# Mutating a minibinder against an archaeal TIGR04076 family protein

The target, a TIGR04076 family protein from a Thermoproteota archaeon, or possibly one domain of it: MSPWWTTKFIIHLAAEMADVWVTVQRVSGSCPVHSEGDRFVLREGFALDSLGGSVCLHALLGMAALLWALGHGHSPEELSLGNPPLLACPDPGPPLSCGGRVLFRLEVRE

The starting design, a 75-residue minibinder: DDEEQRERQSRAQAKAFILFMAKVDKIAREIAAEAGDEELVPEIKREVLSKMLRMRLFPGVDPDFRREALEKFLQ

Here is the predicted structure of the unmutated complex.
């Protein structure tokens, strides 16, 4: 049985989350999933909208916490992500994955 | 420059972890104040922390850093 405060906690945590848009800025080498210009969005901190495309699972797992922090209003500067904020795919390399050569650009939008 | 990017992302994950814990503390204090029960603060923080560890939400954070930060957070 969950404690009585659990629902209240979740409501506070989810309140006023912004959407975080992800754009594939660069693909170096071979990537079976992503092409430059691909986009997807994390809506309200929990709902991934692929915009009709595929999203690399390894990339998503490597960025999920940062997407959450950005959606909660923490700036790229506060997170030391740079300007523009960029994340590399964490994969071990081709031919098994993107190889860490896919760069994603992050943008918080309302 | 792959090594530099990886280090930057690890630092960003550590910062996100700290910010998440700060958010948990703030919400716990708000709920406790609303209920008039300060004892709820450590209870909420422990329960949320337990769930966070099970979900592995911050995989890029150094385990020693995580352990030390969590110990301080639960004081």
């Amino acid at each position: 049985m969950s404690p009585w405060w659990t629902t209240k906690f979740i409501i506070h945590l989810a309140a006023e989350m912004a959407d975080v848009w992800v754009t594939v800025q660069r693909v170096s080498g071979s990537c079976p999933v992503h092409s430059e210009g691909d986009r997807f969005v994390l809506r309200e901190g929990f709902a991934l909208d692929s915009l009709g495309g595929s999203v690399c699972l390894h990339a998503l797992l490597g960025m999920a916490a940062l997407l959450w922090a950005l959606g909660h209003g923490h700036s790229p500067e506060e997170l030391s992500l740079g300007n523009p904020p960029l994340l590399a795919c964490p994969d071990p390399g081709p031919p098994l994955s993107c190889g860490g050569r896919v760069l994603f650009r992050l943008e918080v939008r309302e | 420059d792959d090594e530099e990017q990886r280090e930057r992302q690890s630092r960003a994950q550590a910062k996100a972890f700290i910010l998440f814990m700060a958010k948990v503390d703030k919400i716990a204090r708000e709920i406790a104040a609303e209920a008039g029960d300060e004892e709820l603060v450590p209870e909420i923080k422990r329960e949320v922390l337990s769930k966070m560890l099970r979900m592995r939400l911050f995989p890029g954070v150094d385990p020693d850093f995580r352990r030390e930060a969590l110990e301080k957070f639960l004081q």

The binder lays its long first helix across the target. The helix begins near target Leu86 to Ala88, passes Leu66, Leu79 and Leu81, then Trp68, His72 and His74, and ends by Phe9 and His12. The binder's second helix meets target Trp4, Trp5 and Phe9, and the loop after it reaches Ala65. Its third helix stays off the site.

Every structure and binding change here comes from a computer model, not from observation. Each mutant is made from the best design so far, called the template, and compared with it.

## L74F

What does a phenylalanine in the binder's third helix do?

Prediction: Binding is unchanged. Neither Leu74 nor Phe74 steadily touches the target, so the larger ring has no surface to cover. Elsewhere, binder Phe20 gains target Leu13 while binder Arg8 leaves target Leu81. The template stays.

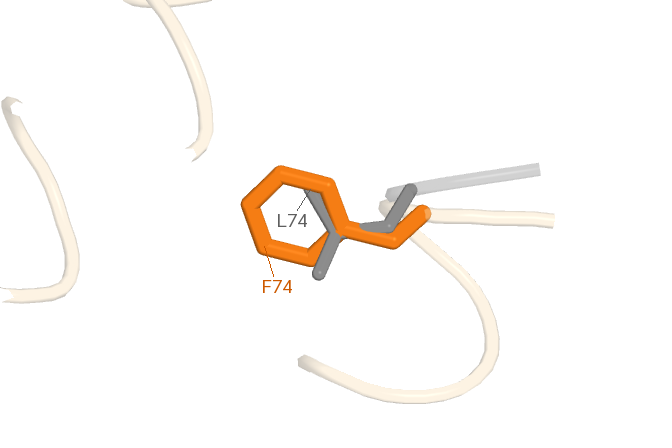
L74F, with the old side chain gray and the new one orange; target residues are blue in the close-ups, but none is near enough to appear here. The close-ups each come from a single predicted structure, whose polar contacts are dashed; some don't hold up in repeat predictions, and the text doesn't count them.

## Q5L, Q13N, E38P and G60A

How does the binder respond to these four mutations together?

Prediction: It is more likely to bind, by the model. In the first helix, Leu5 trades the glutamine's hydrogen bond with the backbone of target Leu86 for packing against target Ala88. Asn13, though shorter than glutamine, keeps both the hydrogen bond to target Gly62's backbone and the contact with target Leu66. In the loop, Ala60 reaches target Gly62, while Pro38 in the second helix stays clear.

The added nonpolar contact may help, but no single mutation can be credited. All four enter the template.

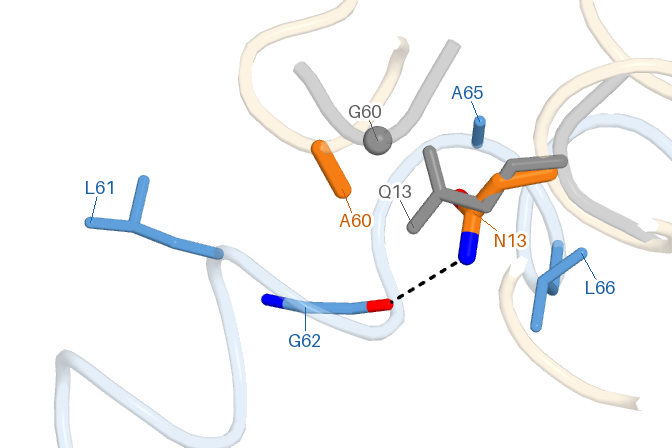
Q13N and G60A beside target Leu61, Gly62, Ala65 and Leu66.

## I31V, E43M, F58M and P59S

What follows from changing both of the first two helices and the loop?

Prediction: Binding is reduced, and the model cannot place the mutant reliably. In the template, binder Ile31 rests on target Lys8 and Phe9, Phe58 on Ala65, and Pro59 on Leu61, while Glu43 only grazes Trp5. Valine is shorter than isoleucine and methionine lacks a flat ring, so poorer packing is a plausible cause. The mutations cannot be separated, and none is kept.

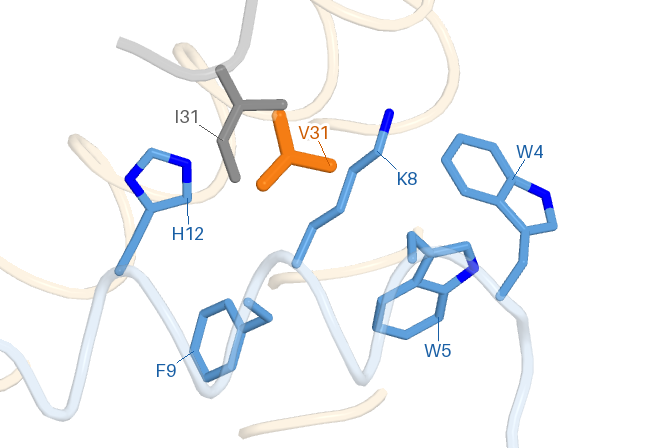
I31V with target Trp4, Trp5, Lys8, Phe9 and His12.

## R6V and K51F

What if two positive side chains become hydrophobic?

Prediction: Binding stays about the same. Binder Arg6 loses its hydrogen bond to the backbone of target Asp91, and valine only brushes target Arg101. In the second helix, Phe51 finds no steady partner where lysine had skimmed target Pro3. The arginine's bond appears dispensable, and the template stands.

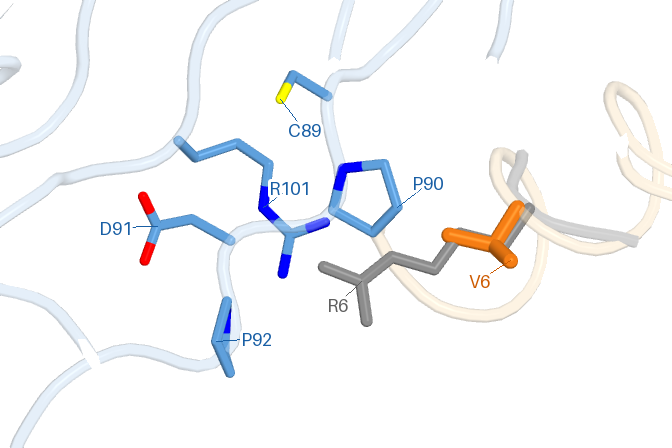
R6V near target Cys89, Pro90, Asp91, Pro92 and Arg101.

## D1G

Does the binder's first residue matter?

Prediction: Binding is unchanged. Neither aspartate nor glycine holds a contact with the target, as is common at a chain's end. Asp1 remains.

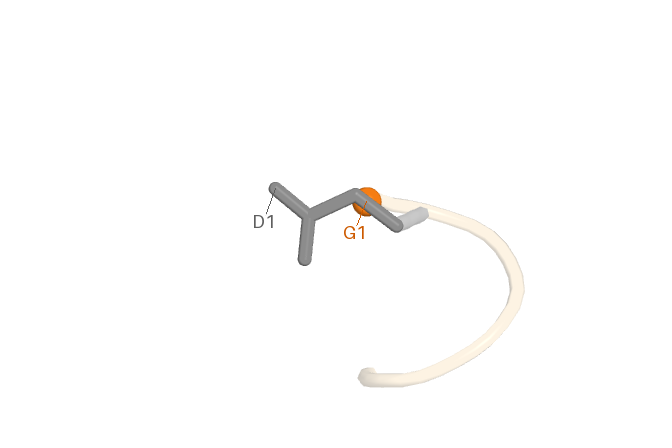
D1G, with no target residue close enough to draw.

## R6Y and R8Y

How do tyrosines compare with arginines early in the first helix?

Prediction: The mutant is about as likely to bind as the template. Binder Tyr6 gives up the bond to target Asp91. Tyr8 loses target Ser80 but still packs against Leu81, and adds a hydrogen bond to the backbone of Gly82. Both arginine and tyrosine offer a nonpolar surface with a polar tip, which may explain the tolerance. Neither mutation is kept.

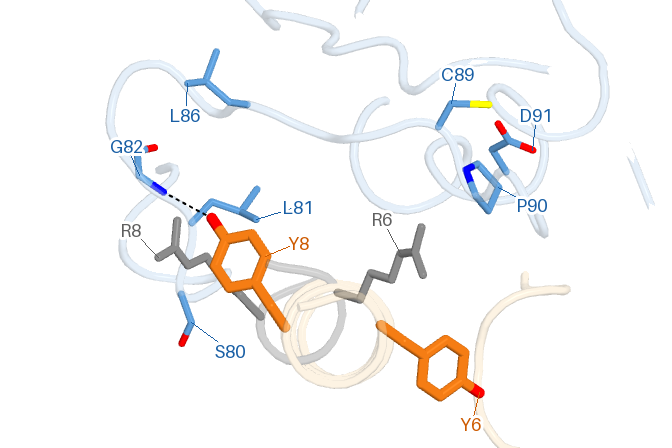
R8Y and R6Y with target Ser80, Leu81, Gly82, Leu86 and Asp91.

## I18L

What happens when isoleucine gives way to its isomer?

Prediction: Binding is unaffected. Position 18 belongs to the binder's first helix, but neither side chain engages the target. The template keeps Ile18.

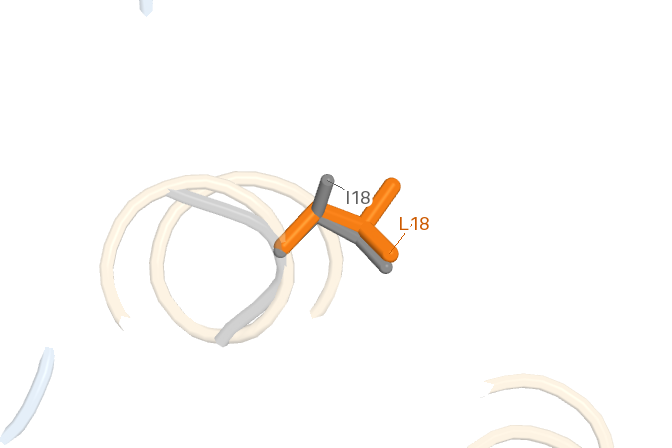
I18L, with no target residue in drawing range.

## M55S

What does a small polar residue do in place of this methionine?

Prediction: Binding is unchanged. Late in the binder's second helix, neither Met55 nor Ser55 makes a lasting target contact, so the lost bulk takes nothing from the interface. The template is retained.

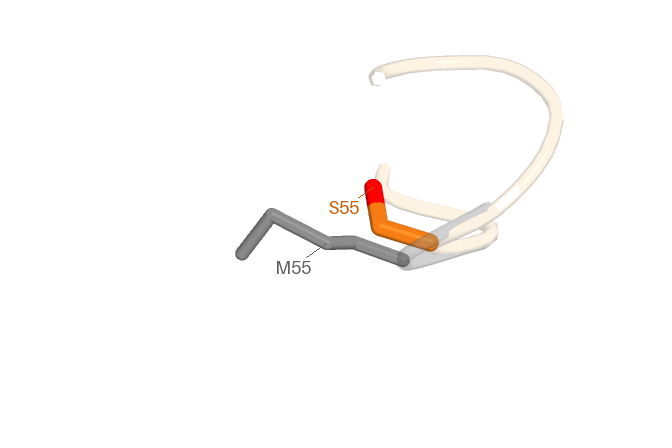
M55S, with no target residue near enough to show.

## N13D, A16D, L40M and E43M

How does the binder take two aspartates and two methionines?

Prediction: It is much less likely to bind, by the model, and has no dependable position on the target. In the template, binder Asn13 bonds to target Gly62's backbone and touches Leu66, and binder Ala16 sits against target Ala65. Aspartates here would press negative charge against a largely nonpolar surface, probably at a high cost in lost hydration.

The methionines may contribute too, since they replace Leu40, which lies on target Trp4, and Glu43, beside target Trp5. All four are discarded.

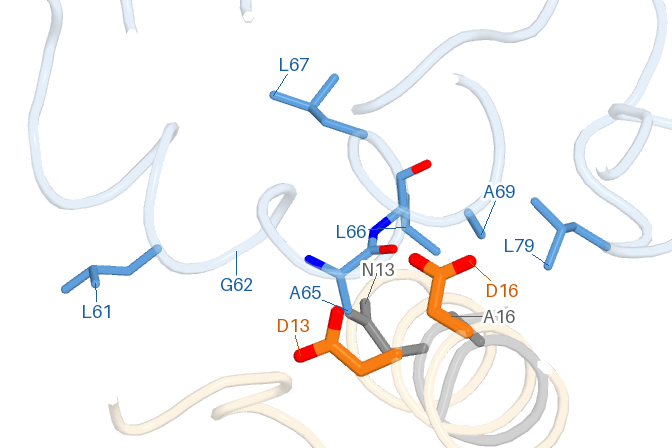
A16D and N13D, laid onto the earlier design's pose, with target Leu61, Gly62, Ala65, Leu66, Ala69 and Leu79.

## N13H, L19K, E30Q and I31A

What comes of four mutations spread along the first helix?

Prediction: Binding is greatly reduced, and the model settles on no trustworthy complex. Histidine may crowd the space that binder Asn13 fills by target Gly62 and Leu66. Lysine brings charge where binder Leu19 lay against target His74. Gln30 alters a hydrogen-bond partner of target His12, and Ala31 removes most of the side chain that covered target Lys8 and Phe9. Any of these could be responsible, and the template stays.

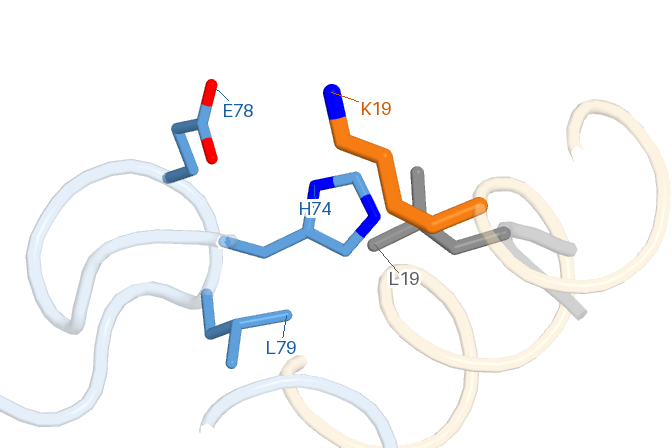
L19K beside target His74, Glu78 and Leu79.

## P59A

What is the effect of taking proline out of the loop?

Prediction: Binding is improved. Binder Pro59 touched target Leu61, and alanine has no steady contact, but nearby binder Leu57 now settles against target Ala64 and Trp68. Proline restricts the backbone, so its removal may let the loop as a whole sit more comfortably. This mutant becomes the template.

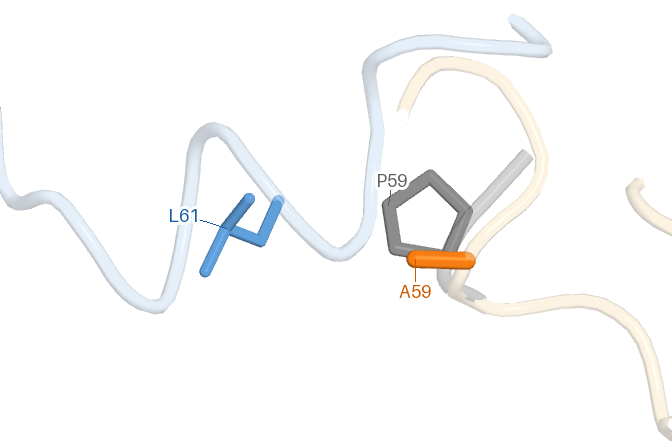
P59A next to target Leu61.

## E30H

Can histidine stand in for this glutamate?

Prediction: Binding is unchanged. Binder Glu30 both packs against target His12 and hydrogen-bonds to it, whereas His30 only packs. Binder Ile31 also loses touch with that histidine. The hydrogen bond therefore seems replaceable, though the template keeps Glu30.

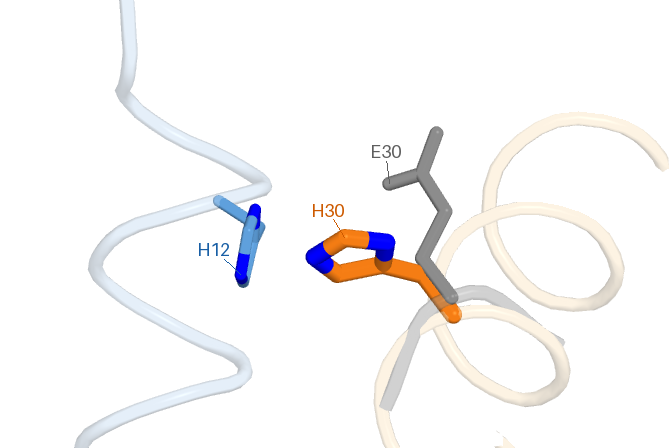
E30H with target His12.

## A32G, R56G, R66I and L74F

What do mutations in all three helices and the loop add up to?

Prediction: By the model, the mutant is more likely to bind. None of these binder positions steadily meets the target before or after, so contacts do not explain the gain. An effect on the binder's own shape is possible. L74F alone made no difference in the starting design, but its share here is unknown. All four are carried forward.

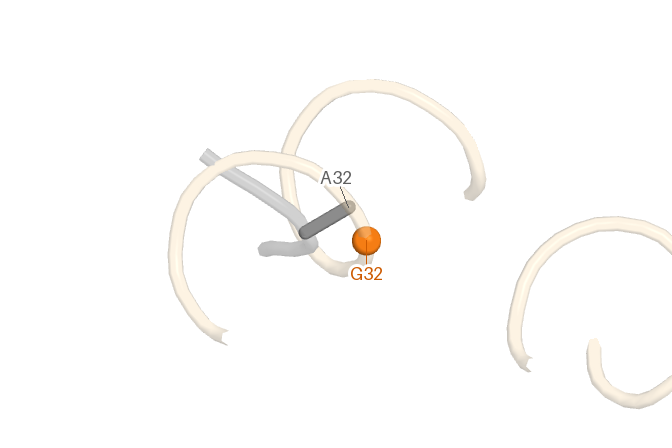
A32G, with no target residue close enough to appear.

## L49V

What does a smaller, branched residue do in the second helix?

Prediction: Binding is improved. Again the contacts offer no reason, since neither Leu49 nor Val49 engages the target. The mutation may adjust how the binder's helices fit together and present neighbouring Val48. Val49 joins the template.

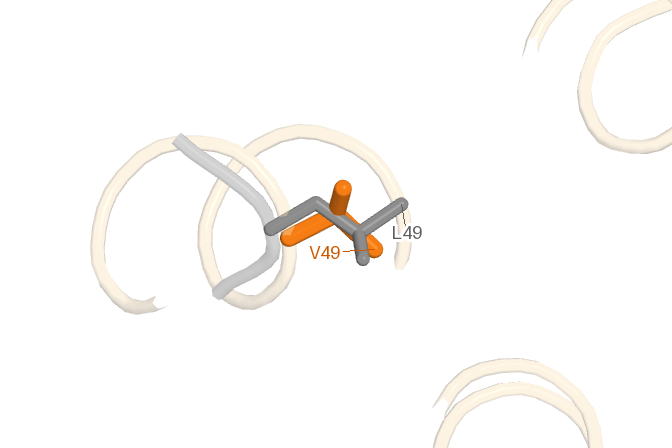
L49V, with no target residue nearby to draw.

## R8K, F20Y, E34K and E43R

How does the binder fare with more positive charge and a tyrosine?

Prediction: Binding is sharply reduced. Binder Lys8 keeps the arginine's contacts with target Ser80 and Leu81, and Tyr20 stays on target Trp68 while adding Leu13. However, Lys34 loses the glutamate's hydrogen bond to target His12, and Arg43 loses the one Glu43 now makes to target Trp5. Binder Lys23 also lets go of target His74 and the backbone of His72, and binder Leu19 leaves target Leu79.

Glutamate can accept a hydrogen bond from a ring NH, which lysine and arginine cannot. The charge reversals are thus reasonable suspects, though the tyrosine's hydroxyl could also disturb the fit. Nothing is kept.

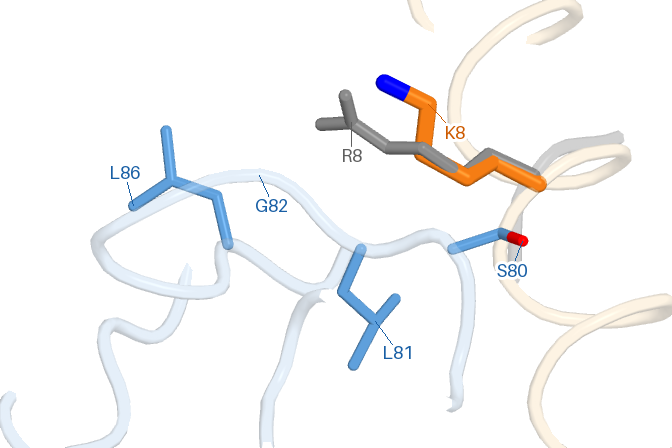
R8K with target Ser80, Leu81, Gly82 and Leu86.

## L5F, A12I, K23N and I31L

What happens when these first-helix side chains change size or shape?

Prediction: The mutant is far less likely to bind, by the model. Binder Lys23 had packed against target Leu13, His72 and His74, formed a salt bridge with Glu16, and bonded to His72's backbone. The short, neutral Asn23 manages only contact with target Trp68 and a hydrogen bond to His74.

Binder Phe5 still meets target Ala88, but Ile12 loses target Leu79, Leu31 loses target His12, and binder Glu34's bond to that histidine goes too. The lysine's network is the most visible loss, although its effect is not isolated. The template is unchanged.

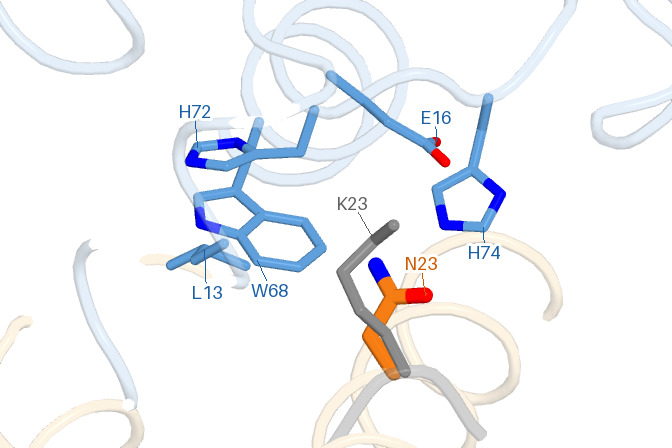
K23N among target Leu13, Glu16, Trp68, His72 and His74.

## D2S and M55S

What do two serines do?

Prediction: Binding is improved. Binder Asp2 had a salt bridge and packing with target Arg101, and Ser2 keeps neither. Position 55 remains out of contact. M55S alone was neutral in an earlier template, which points tentatively to D2S, but the contacts do not explain the gain. An exposed salt bridge at a helix's tip may simply be worth little. Both serines are adopted.

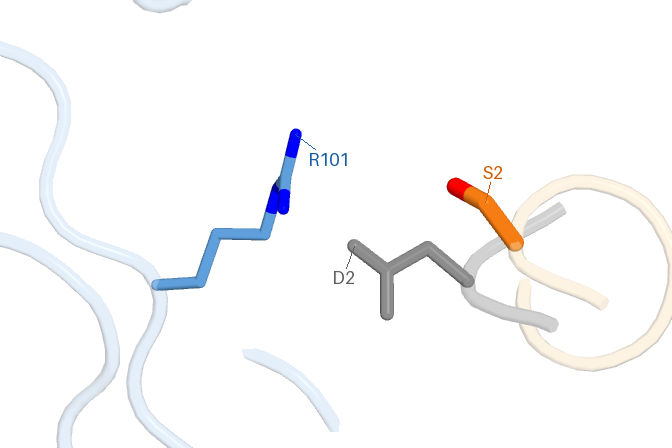
D2S near target Arg101.

## L57A

What if the loop's leucine is trimmed to alanine?

Prediction: Binding is unchanged. Binder Leu57's packing against target Ala64 and Trp68 gives way to a backbone-to-backbone hydrogen bond with target Ala65. That bond may compensate, or the leucine may never have been the source of the P59A gain. Leu57 stays.

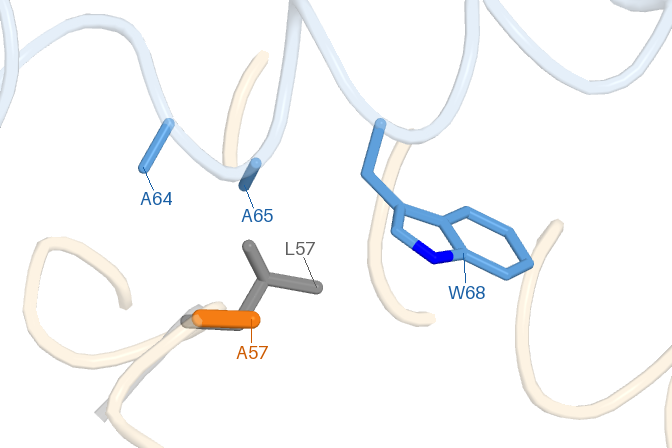
L57A with target Ala64, Ala65 and Trp68.

## The resulting design

The best design is the D2S and M55S mutant, which also carries Q5L, Q13N, A32G, E38P, L49V, R56G, P59A, G60A, R66I and L74F. Its predicted binding is greatly improved over the start, and the model is confident of its interface.

Its sequence: DSEELRERQSRANAKAFILFMAKVDKIAREIGAEAGDPELVPEIKREVVSKMLRSGLFAAVDPDFIREALEKFFQ

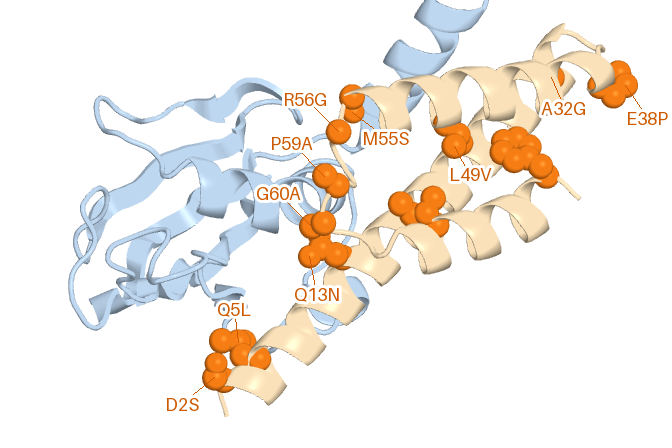
The whole final complex, with the target pale blue, the binder pale orange and the side chains that differ from the start as orange spheres.

## What the target wants

The predictions favor a long helix with closely fitted side chains. On the binder, Leu5 and Gln9 meet target Ala88. Small Ala12 and Ala16, with neutral Asn13, suit the surface of target Ala65, Leu66, Leu79 and Leu81. Hydrophobic Leu19 lies on target His74 and Leu79, and aromatic Phe20 on Trp68. Position 23 seems to want lysine, long enough to pack by the target's histidines and charged to pair with its Glu16.

Farther along, the model favors hydrophobic cover for target Trp4, Trp5 and Phe9, supplied by binder Val24, Ile27, Ile31, Ala35, Leu40, Ile44 and Val48. Binder Glu34 and Glu43 accept hydrogen bonds from target His12 and Trp5. The loop does better with alanine than proline at 59, and keeps Phe58 on target Ala65.

The predictions argue against charge at 13, 16 or 19, extra bulk at 12 or 13, shortening Lys23, and replacing Ile31, Glu34 or Glu43. Each warning rests on mutants with several changes, so none is established alone. The polar contacts of binder positions 2, 6 and 30 look expendable, while positions away from the target, such as 49, can still improve predicted binding.